The target is the bacterial addiction module toxin RelE.

Target sequence: MPKIPVVFYRESDGTAPVLDWLDALPAKAQDKCRIKIERLYELGHELRRPEADLLRDGIYELRIGLQGMNYRILYFFHGRTAAVLAHGLVKERVVPSREIELALTRKRRFEQDPERHTYEET

Starting minibinder sequence: MSLEYFEKLFKDIEKNFKESVENTLAYLKEAEKVEDEKLKEFKKYLARILLKSIKKNFERTTKEATEEFKKFKKGEQ

Computed backbone of the complex, before any changes:
């Protein structure tokens, strides 16, 4: 029942990696990602297997399966005030360490200046 | 690679765009029916973001397909 705001991480130049990644997906995949992002909003920290899981170091994976494809959105929590979408990928067997490290780098940047690294529509 | 390939490529781009827009507008209509004002606001925010992404995807994929077609006409002579 408690809802947690879901925000998109942005780089200092204003680009939002998860949004850019979503732009490249087929319509059905975008729609399925939207559904899972809503679940994260609705459940927050209580979203768990099979829809999400902790990878390591505070980086979680949101799981979106569609037509044999394993889409993942890596995210982290900023205290109890937001879930931050940091990185999108298509997983083959495991999420490679380099993808987790990228999300961790974005987490560190976000924590240093949350306002600067929160995507704002418009 | 053939003219039929490009014809299908452009048709697929158009179909994906139309389906994406239709799905997102339907989602926005459903969001207007939601009683919880915070959930309604989030759904509307997400719909607006997705419509911008759909537009960007259509523009990018159309540009890329057009550039690929131009190379096909020139480079395979």
């Amino acid at each position: 029942m408690p809802k947690i705001p879901v925000v998109f991480y942005r780089e200092s130049d204003g680009t939002a990696p998860v949004l850019d990644w979503l732009d490249a997906l087929p319509a059905k995949a975008q729609d399925k990602c939207r559904i899972k992002i809503e679940r994260l909003y609705e459940l927050g920290h209580e979203l768990r297997r099979p829809e999400a899981d902790l990878l390591r170091d505070g980086i979680y994976e949101l799981r979106i399966g569609l037509q044999g494809m394993n889409y993942r959105i890596l995210y982290f929590f900023h205290g109890r005030t937001a879930a931050v979408l940091a990185h999108g990928l298509v997983k083959e067997r495991v999420v490679p360490s380099r993808e987790i490290e990228l999300a961790l780098t974005r987490k560190r940047r976000f924590e240093q200046d949350p306002e600067r690294h929160t995507y704002e529509e418009t | 690679m053939s003219l039929e390939y490009f014809e299908k490529l452009f048709k697929d781009i158009e179909k994906n765009f139309k389906e994406s827009v239709e799905n997102t507008l339907a989602y926005l209509k459903e969001a207007e029916k939601v009683e919880d004002e915070k959930l309604k606001e989030f759904k509307k925010y997400l719909a607006r973001i997705l419509l911008k992404s759909i537009k960007k995807n259509f523009e990018r994929t159309t540009k890329e397909a057009t550039e690929e077609f131009k190379k096909f006409k020139k480079g395979e002579q």

All structures and binding changes described here are computed predictions, not laboratory observations.

## Round 1

What is the net effect of Arg48→Trp and Lys56→Gly in the binder's second helix?

Essentially none is predicted, so the starting sequence remains the working design. Arg48 forms a salt bridge with target Glu121, which tryptophan only grazes. Glycine gives up the salt bridges from Lys56 to target Asp20 and Asp23. These charge pairs appear dispensable, perhaps because water competes for them.

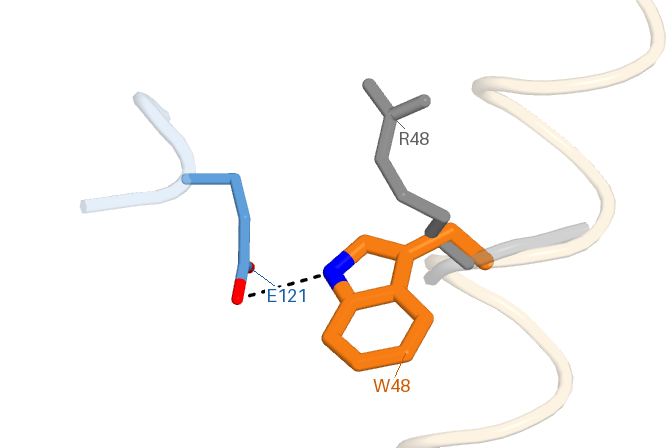
Arg48→Trp beside target Glu121, with the old side chain in gray, the new in orange and the target in blue. Dashes in these pictures mark polar contacts in a single prediction; the description keeps to bonds found in a majority of the models.

## Round 2

What's the verdict on binder Arg48→Lys?

Neutral: predicted binding is about the same, and arginine stays. Lysine keeps the positive charge and still rests against target Glu121, but without the salt bridge. This again suggests that the bridge contributes little.

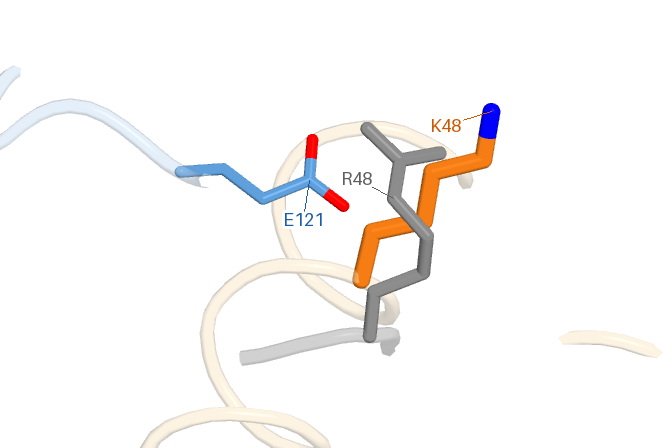
Arg48→Lys beside target Glu121.

## Round 3

Is Leu46→Arg, in the second helix, a downgrade from the working design?

Yes, a large predicted downgrade, and it is dropped. Leucine packs against target Phe8 and Arg34, whereas the variant cannot be placed reliably on the target. A long, charged side chain probably suits neither this nonpolar contact nor the like charge of Arg34.

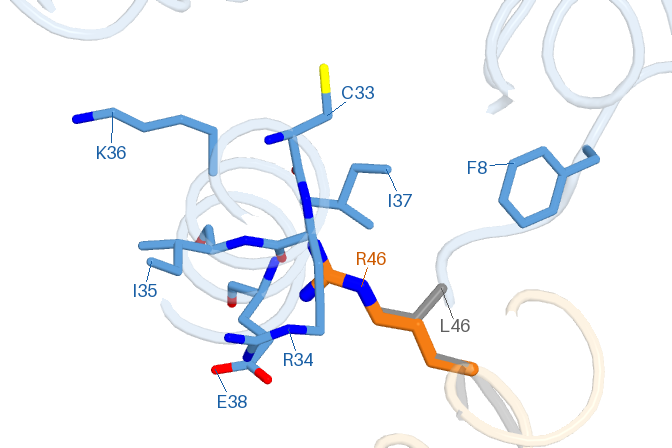
Leu46→Arg laid onto the earlier design's pose, with target Phe8 and Cys33 through Glu38.

## Round 4

What is the net effect of Leu39→Ile with Leu50→Val, both in the binder's second helix?

A net loss in predicted binding, so neither is kept. Position 39 still meets target Lys3 and Tyr41, and position 50 still meets target Arg34, but binder loop residue Asp36 loses its salt bridge to Lys3. Both new side chains branch close to the backbone, which helices tend to disfavor. Either mutation could be responsible.

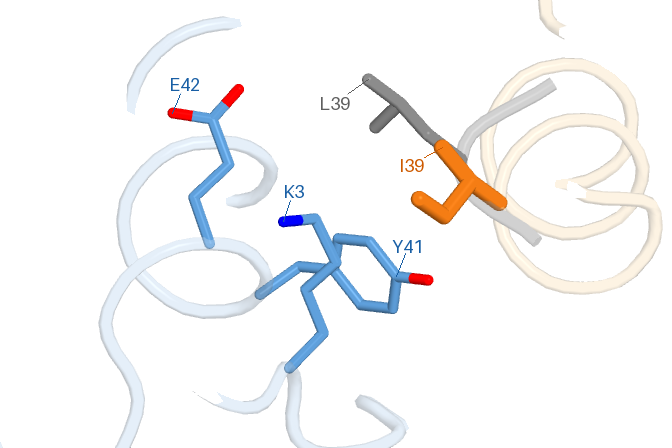
Leu39→Ile with target Lys3, Tyr41 and Glu42.

## Round 5

What's the verdict on Ile49→Arg with Lys52→Asn, along the same binder helix?

Very unfavorable, with far weaker predicted binding, and both are discarded. Ile49 nestles among target Phe8, Leu19 and Tyr119, while Lys52 only brushes target Glu121 and Thr122. The variant has no dependable bound structure. Putting a charge into that hydrophobic cluster is the likelier cause, though the pair leaves this unproven.

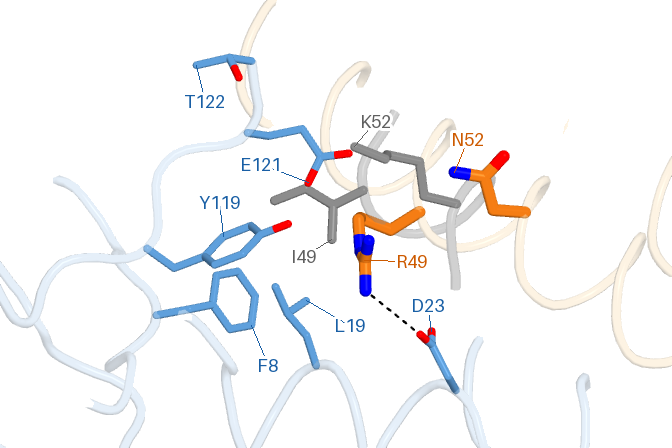
Ile49→Arg and Lys52→Asn with target Phe8, Leu19, Asp23, Tyr119, Glu121 and Thr122.

## Round 6

Should Leu46→His count as a downgrade from the working design?

Yes, a severe one in the prediction, so leucine stays. Its contacts with target Phe8 and Arg34 give way to an uncertain binding arrangement. With histidine and arginine both faring badly, this site seems to need a nonpolar side chain.

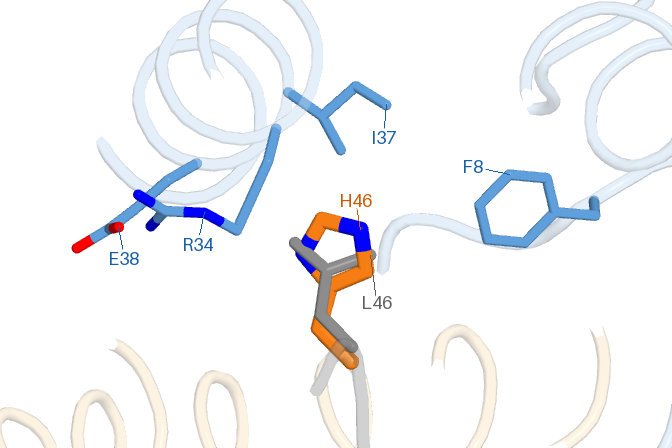
Leu46→His with target Phe8, Arg34, Ile37 and Glu38.

## Round 7

What is the net result of Lys43→Arg with Leu50→Val in the binder's second helix?

A loss in modelled binding, and neither carries forward. Arginine preserves lysine's salt bridge to target Glu38, but valine hardly reaches target Arg34, where leucine packs. New contacts from binder Phe42 to target Ile37 and from binder Lys52 to the backbone of target Glu121 do not compensate. Round 4 also contains Val50, making it a suspect, though neither round isolates it.

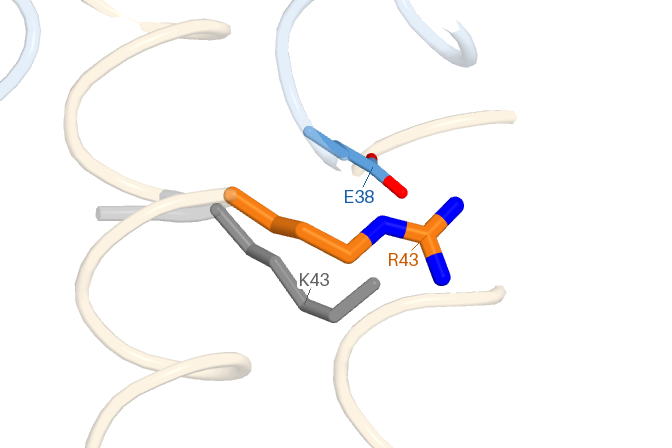
Lys43→Arg beside target Glu38.

## Round 8

What's the verdict on binder Leu39→Phe?

Neutral, with expected binding about unchanged, so leucine remains. The ring keeps the contacts with target Lys3 and Tyr41 and extends to target Glu38 and Glu42. There seems to be room for bulk here, but touching more of the target brings no clear benefit.

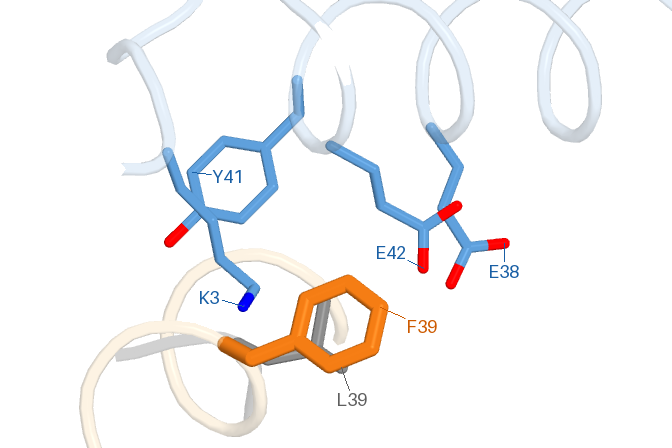
Leu39→Phe with target Lys3, Glu38, Tyr41 and Glu42.

## Round 9

Is Leu50→Ser a step down from the working design?

No, it is predicted to be a lateral move, and it is not adopted. Serine replaces leucine's packing against target Arg34 with a hydrogen bond to it. Binder Asn23 also gains a hydrogen bond to target Asp31, and binder Leu39 reaches target Glu38. These gains may offset the lost packing.

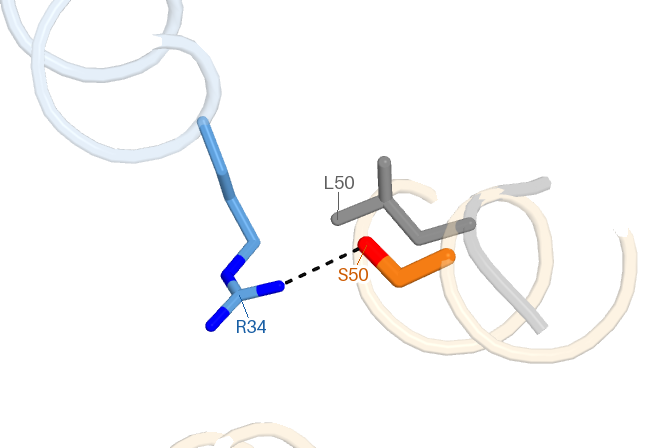
Leu50→Ser beside target Arg34.

## Round 10

What is the net effect of Tyr45→Ala with Ile49→Val in the binder's second helix?

No appreciable effect is computed, and the working design stands. Alanine loses most of tyrosine's contact with target Glu121, while valine still fits against target Phe8, Leu19 and Tyr119. The ring at 45 looks expendable, and position 49 apparently accepts a smaller hydrophobic residue.

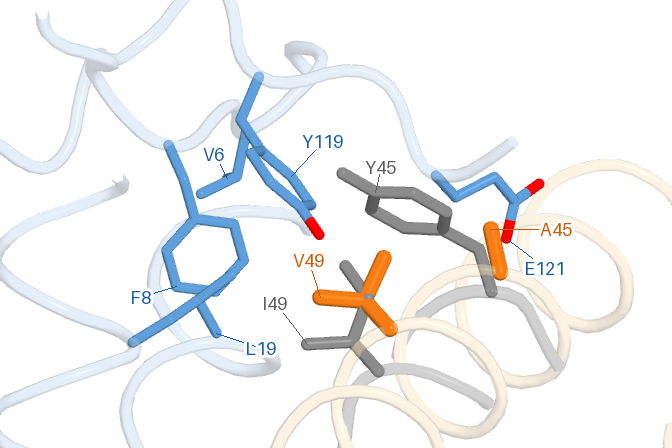
Ile49→Val and Tyr45→Ala with target Val6, Phe8, Leu19, Tyr119 and Glu121.

## Round 11

What's the verdict on binder Lys43→His?

Strongly unfavorable: predicted binding is far weaker, and lysine stays. Lysine lies against target Glu38 and forms a salt bridge with it, while the variant finds no convincing placement. Histidine is shorter and mostly uncharged at neutral pH, so it probably cannot sustain that pairing.

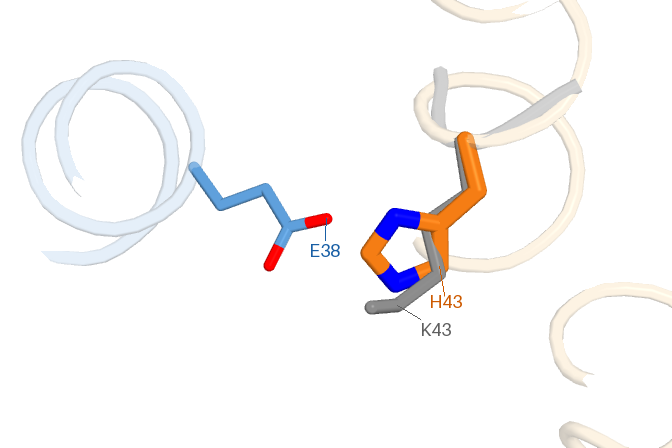
Lys43→His beside target Glu38.

## Round 12

Does Lys43→Asn with Leu50→Lys amount to a downgrade from the working design?

Yes, a large one is predicted, and both are rejected. No trustworthy complex emerges. Asparagine cannot form the salt bridge to target Glu38, and lysine at 50 would bring a positive charge near target Arg34. Round 11 suggests that losing Lys43 could be enough, but both mutations may contribute.

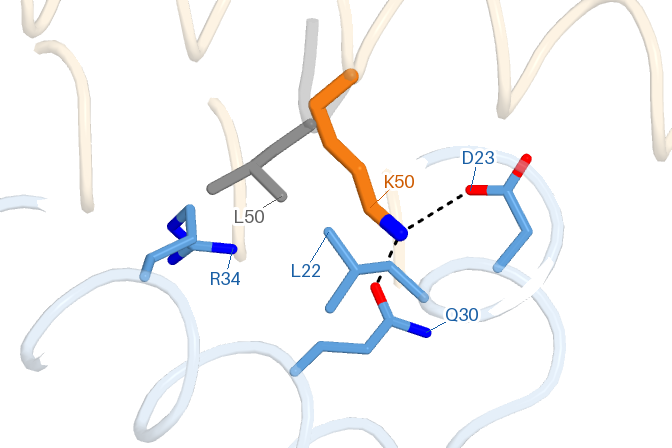
Leu50→Lys with target Leu22, Asp23, Gln30 and Arg34.

## Round 13

What net effect does Phe42→Leu have in the binder's second helix?

A net loss in predicted binding, so phenylalanine is retained. Its ring lies against target Val6 and Tyr41, and with leucine the binder's position becomes uncertain. Hydrophobicity alone seems insufficient, and the ring's size and flat face probably matter.

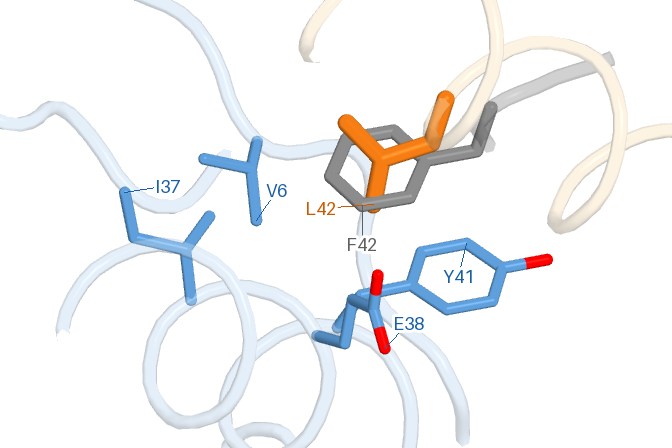
Phe42→Leu with target Val6, Ile37, Glu38 and Tyr41.

## Round 14

What's the verdict on Asn23→His in the binder's first helix?

Highly favorable: predicted binding improves greatly, and this becomes the working design. Asparagine only skims target Asp31, whereas histidine hydrogen-bonds to it and packs against both it and target Ala27. The larger polar ring plausibly spans a gap that asparagine leaves open.

Elsewhere, binder Leu39 and Phe42 gain packing against target Glu42 and Ile37, respectively, and binder Tyr45 hydrogen-bonds to the backbone of target Val6. Although binder Arg48 stops packing against target Glu121, the interface as a whole may sit more snugly.

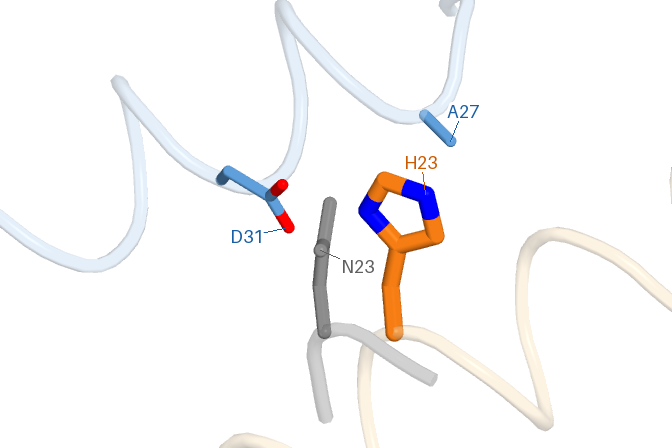
Asn23→His with target Ala27 and Asp31.

## Round 15

Is Lys38→His with Ile54→Lys, both in the second helix, a downgrade from the new working design?

No, it is a predicted upgrade, and both carry forward. Like the lysine it replaces, His38 touches target Lys3 and makes a backbone hydrogen bond with target Tyr41. Ile54 scarcely meets target Asp23, but Lys54 forms a salt bridge with it and hydrogen-bonds to target Gln30, which loses its bond to binder Ser20.

The new contacts point to Lys54, although removing a positive charge near target Lys3 could also help. Neither mutation can be credited alone.

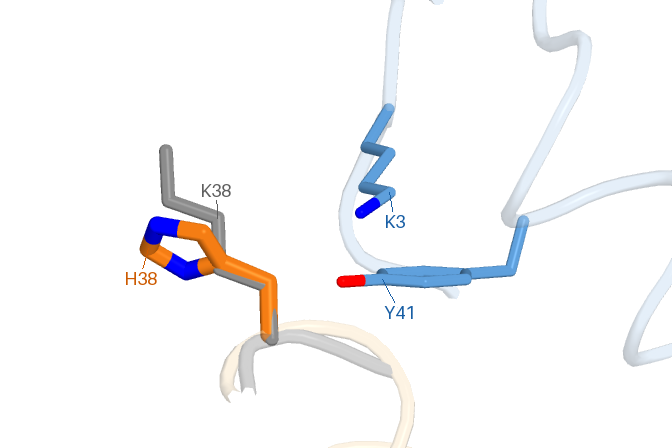
Lys38→His with target Lys3 and Tyr41.

## Round 16

What is the net effect of giving the working design Phe42→Asn?

A loss in computed binding, so the mutation is dropped. The ring now contacts target Val6, Ile37, Glu38 and Tyr41, of which asparagine retains only Tyr41. Binder Tyr45 also loses its hydrogen bond to the backbone of Val6. As with leucine, a smaller side chain seems unable to cover this patch.

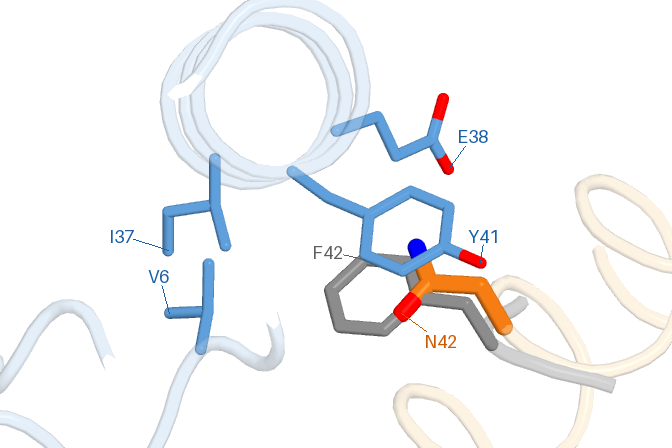
Phe42→Asn with target Val6, Ile37, Glu38 and Tyr41.

## Round 17

What's the verdict on binder Leu50→Trp?

Unfavorable, with weaker predicted binding, so leucine stays. Tryptophan keeps the contact with target Arg34, adds target Leu22 and Ile37, and hydrogen-bonds to target Gln30. However, binder Leu46 loses its packing against Arg34, as does binder Asn57 against target Asp23. The bulky ring may win its own contacts by displacing those of its neighbors.

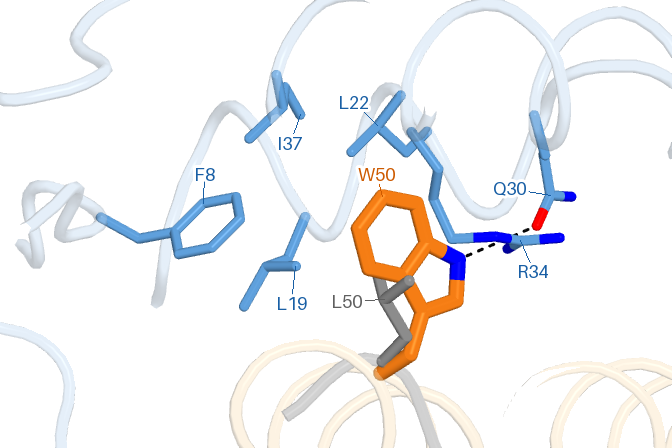
Leu50→Trp with target Phe8, Leu19, Leu22, Gln30, Arg34 and Ile37.

## What the predictions favor

The best design comes from round 15 and carries Asn23→His, Lys38→His and Ile54→Lys. It is predicted to bind far better than the starting design, with a confidently modelled interface.

Final sequence: MSLEYFEKLFKDIEKNFKESVEHTLAYLKEAEKVEDEHLKEFKKYLARILLKSKKKNFERTTKEATEEFKKFKKGEQ

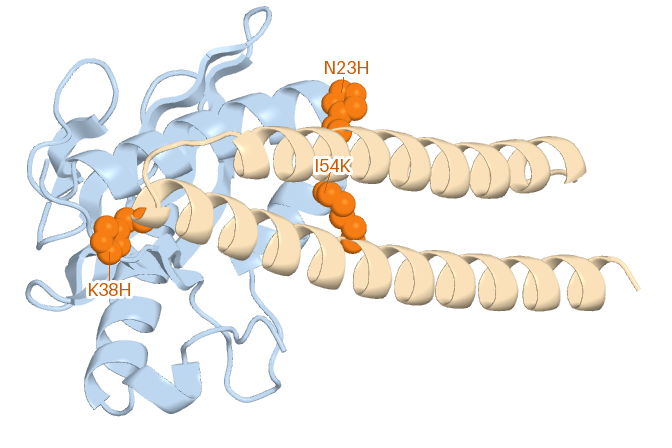
The final complex, with the target in pale blue, the binder in pale orange and the side chains that differ from the start as orange spheres.

The predictions favor a nonpolar face on the binder's second helix. This means an aromatic ring at 42 against target Val6, Ile37 and Tyr41, leucine at 46 against target Phe8, and probably isoleucine or valine at 49 against target Phe8, Leu19 and Tyr119.

Around that face, they favor partners for particular acidic residues: binder His23 for target Asp31, binder Lys43 for target Glu38, and binder Lys54, tested only together with His38, for target Asp23. Binder positions 45, 48 and 56 appear more forgiving, at least in the starting design, and phenylalanine at 39 or serine at 50 is tolerated.

The predictions argue against polar or charged residues at binder position 46, smaller side chains at 42, losing the positive charge at 43, and tryptophan at 50. Paired mutations also cast doubt on arginine at 49 and on valine or lysine at 50.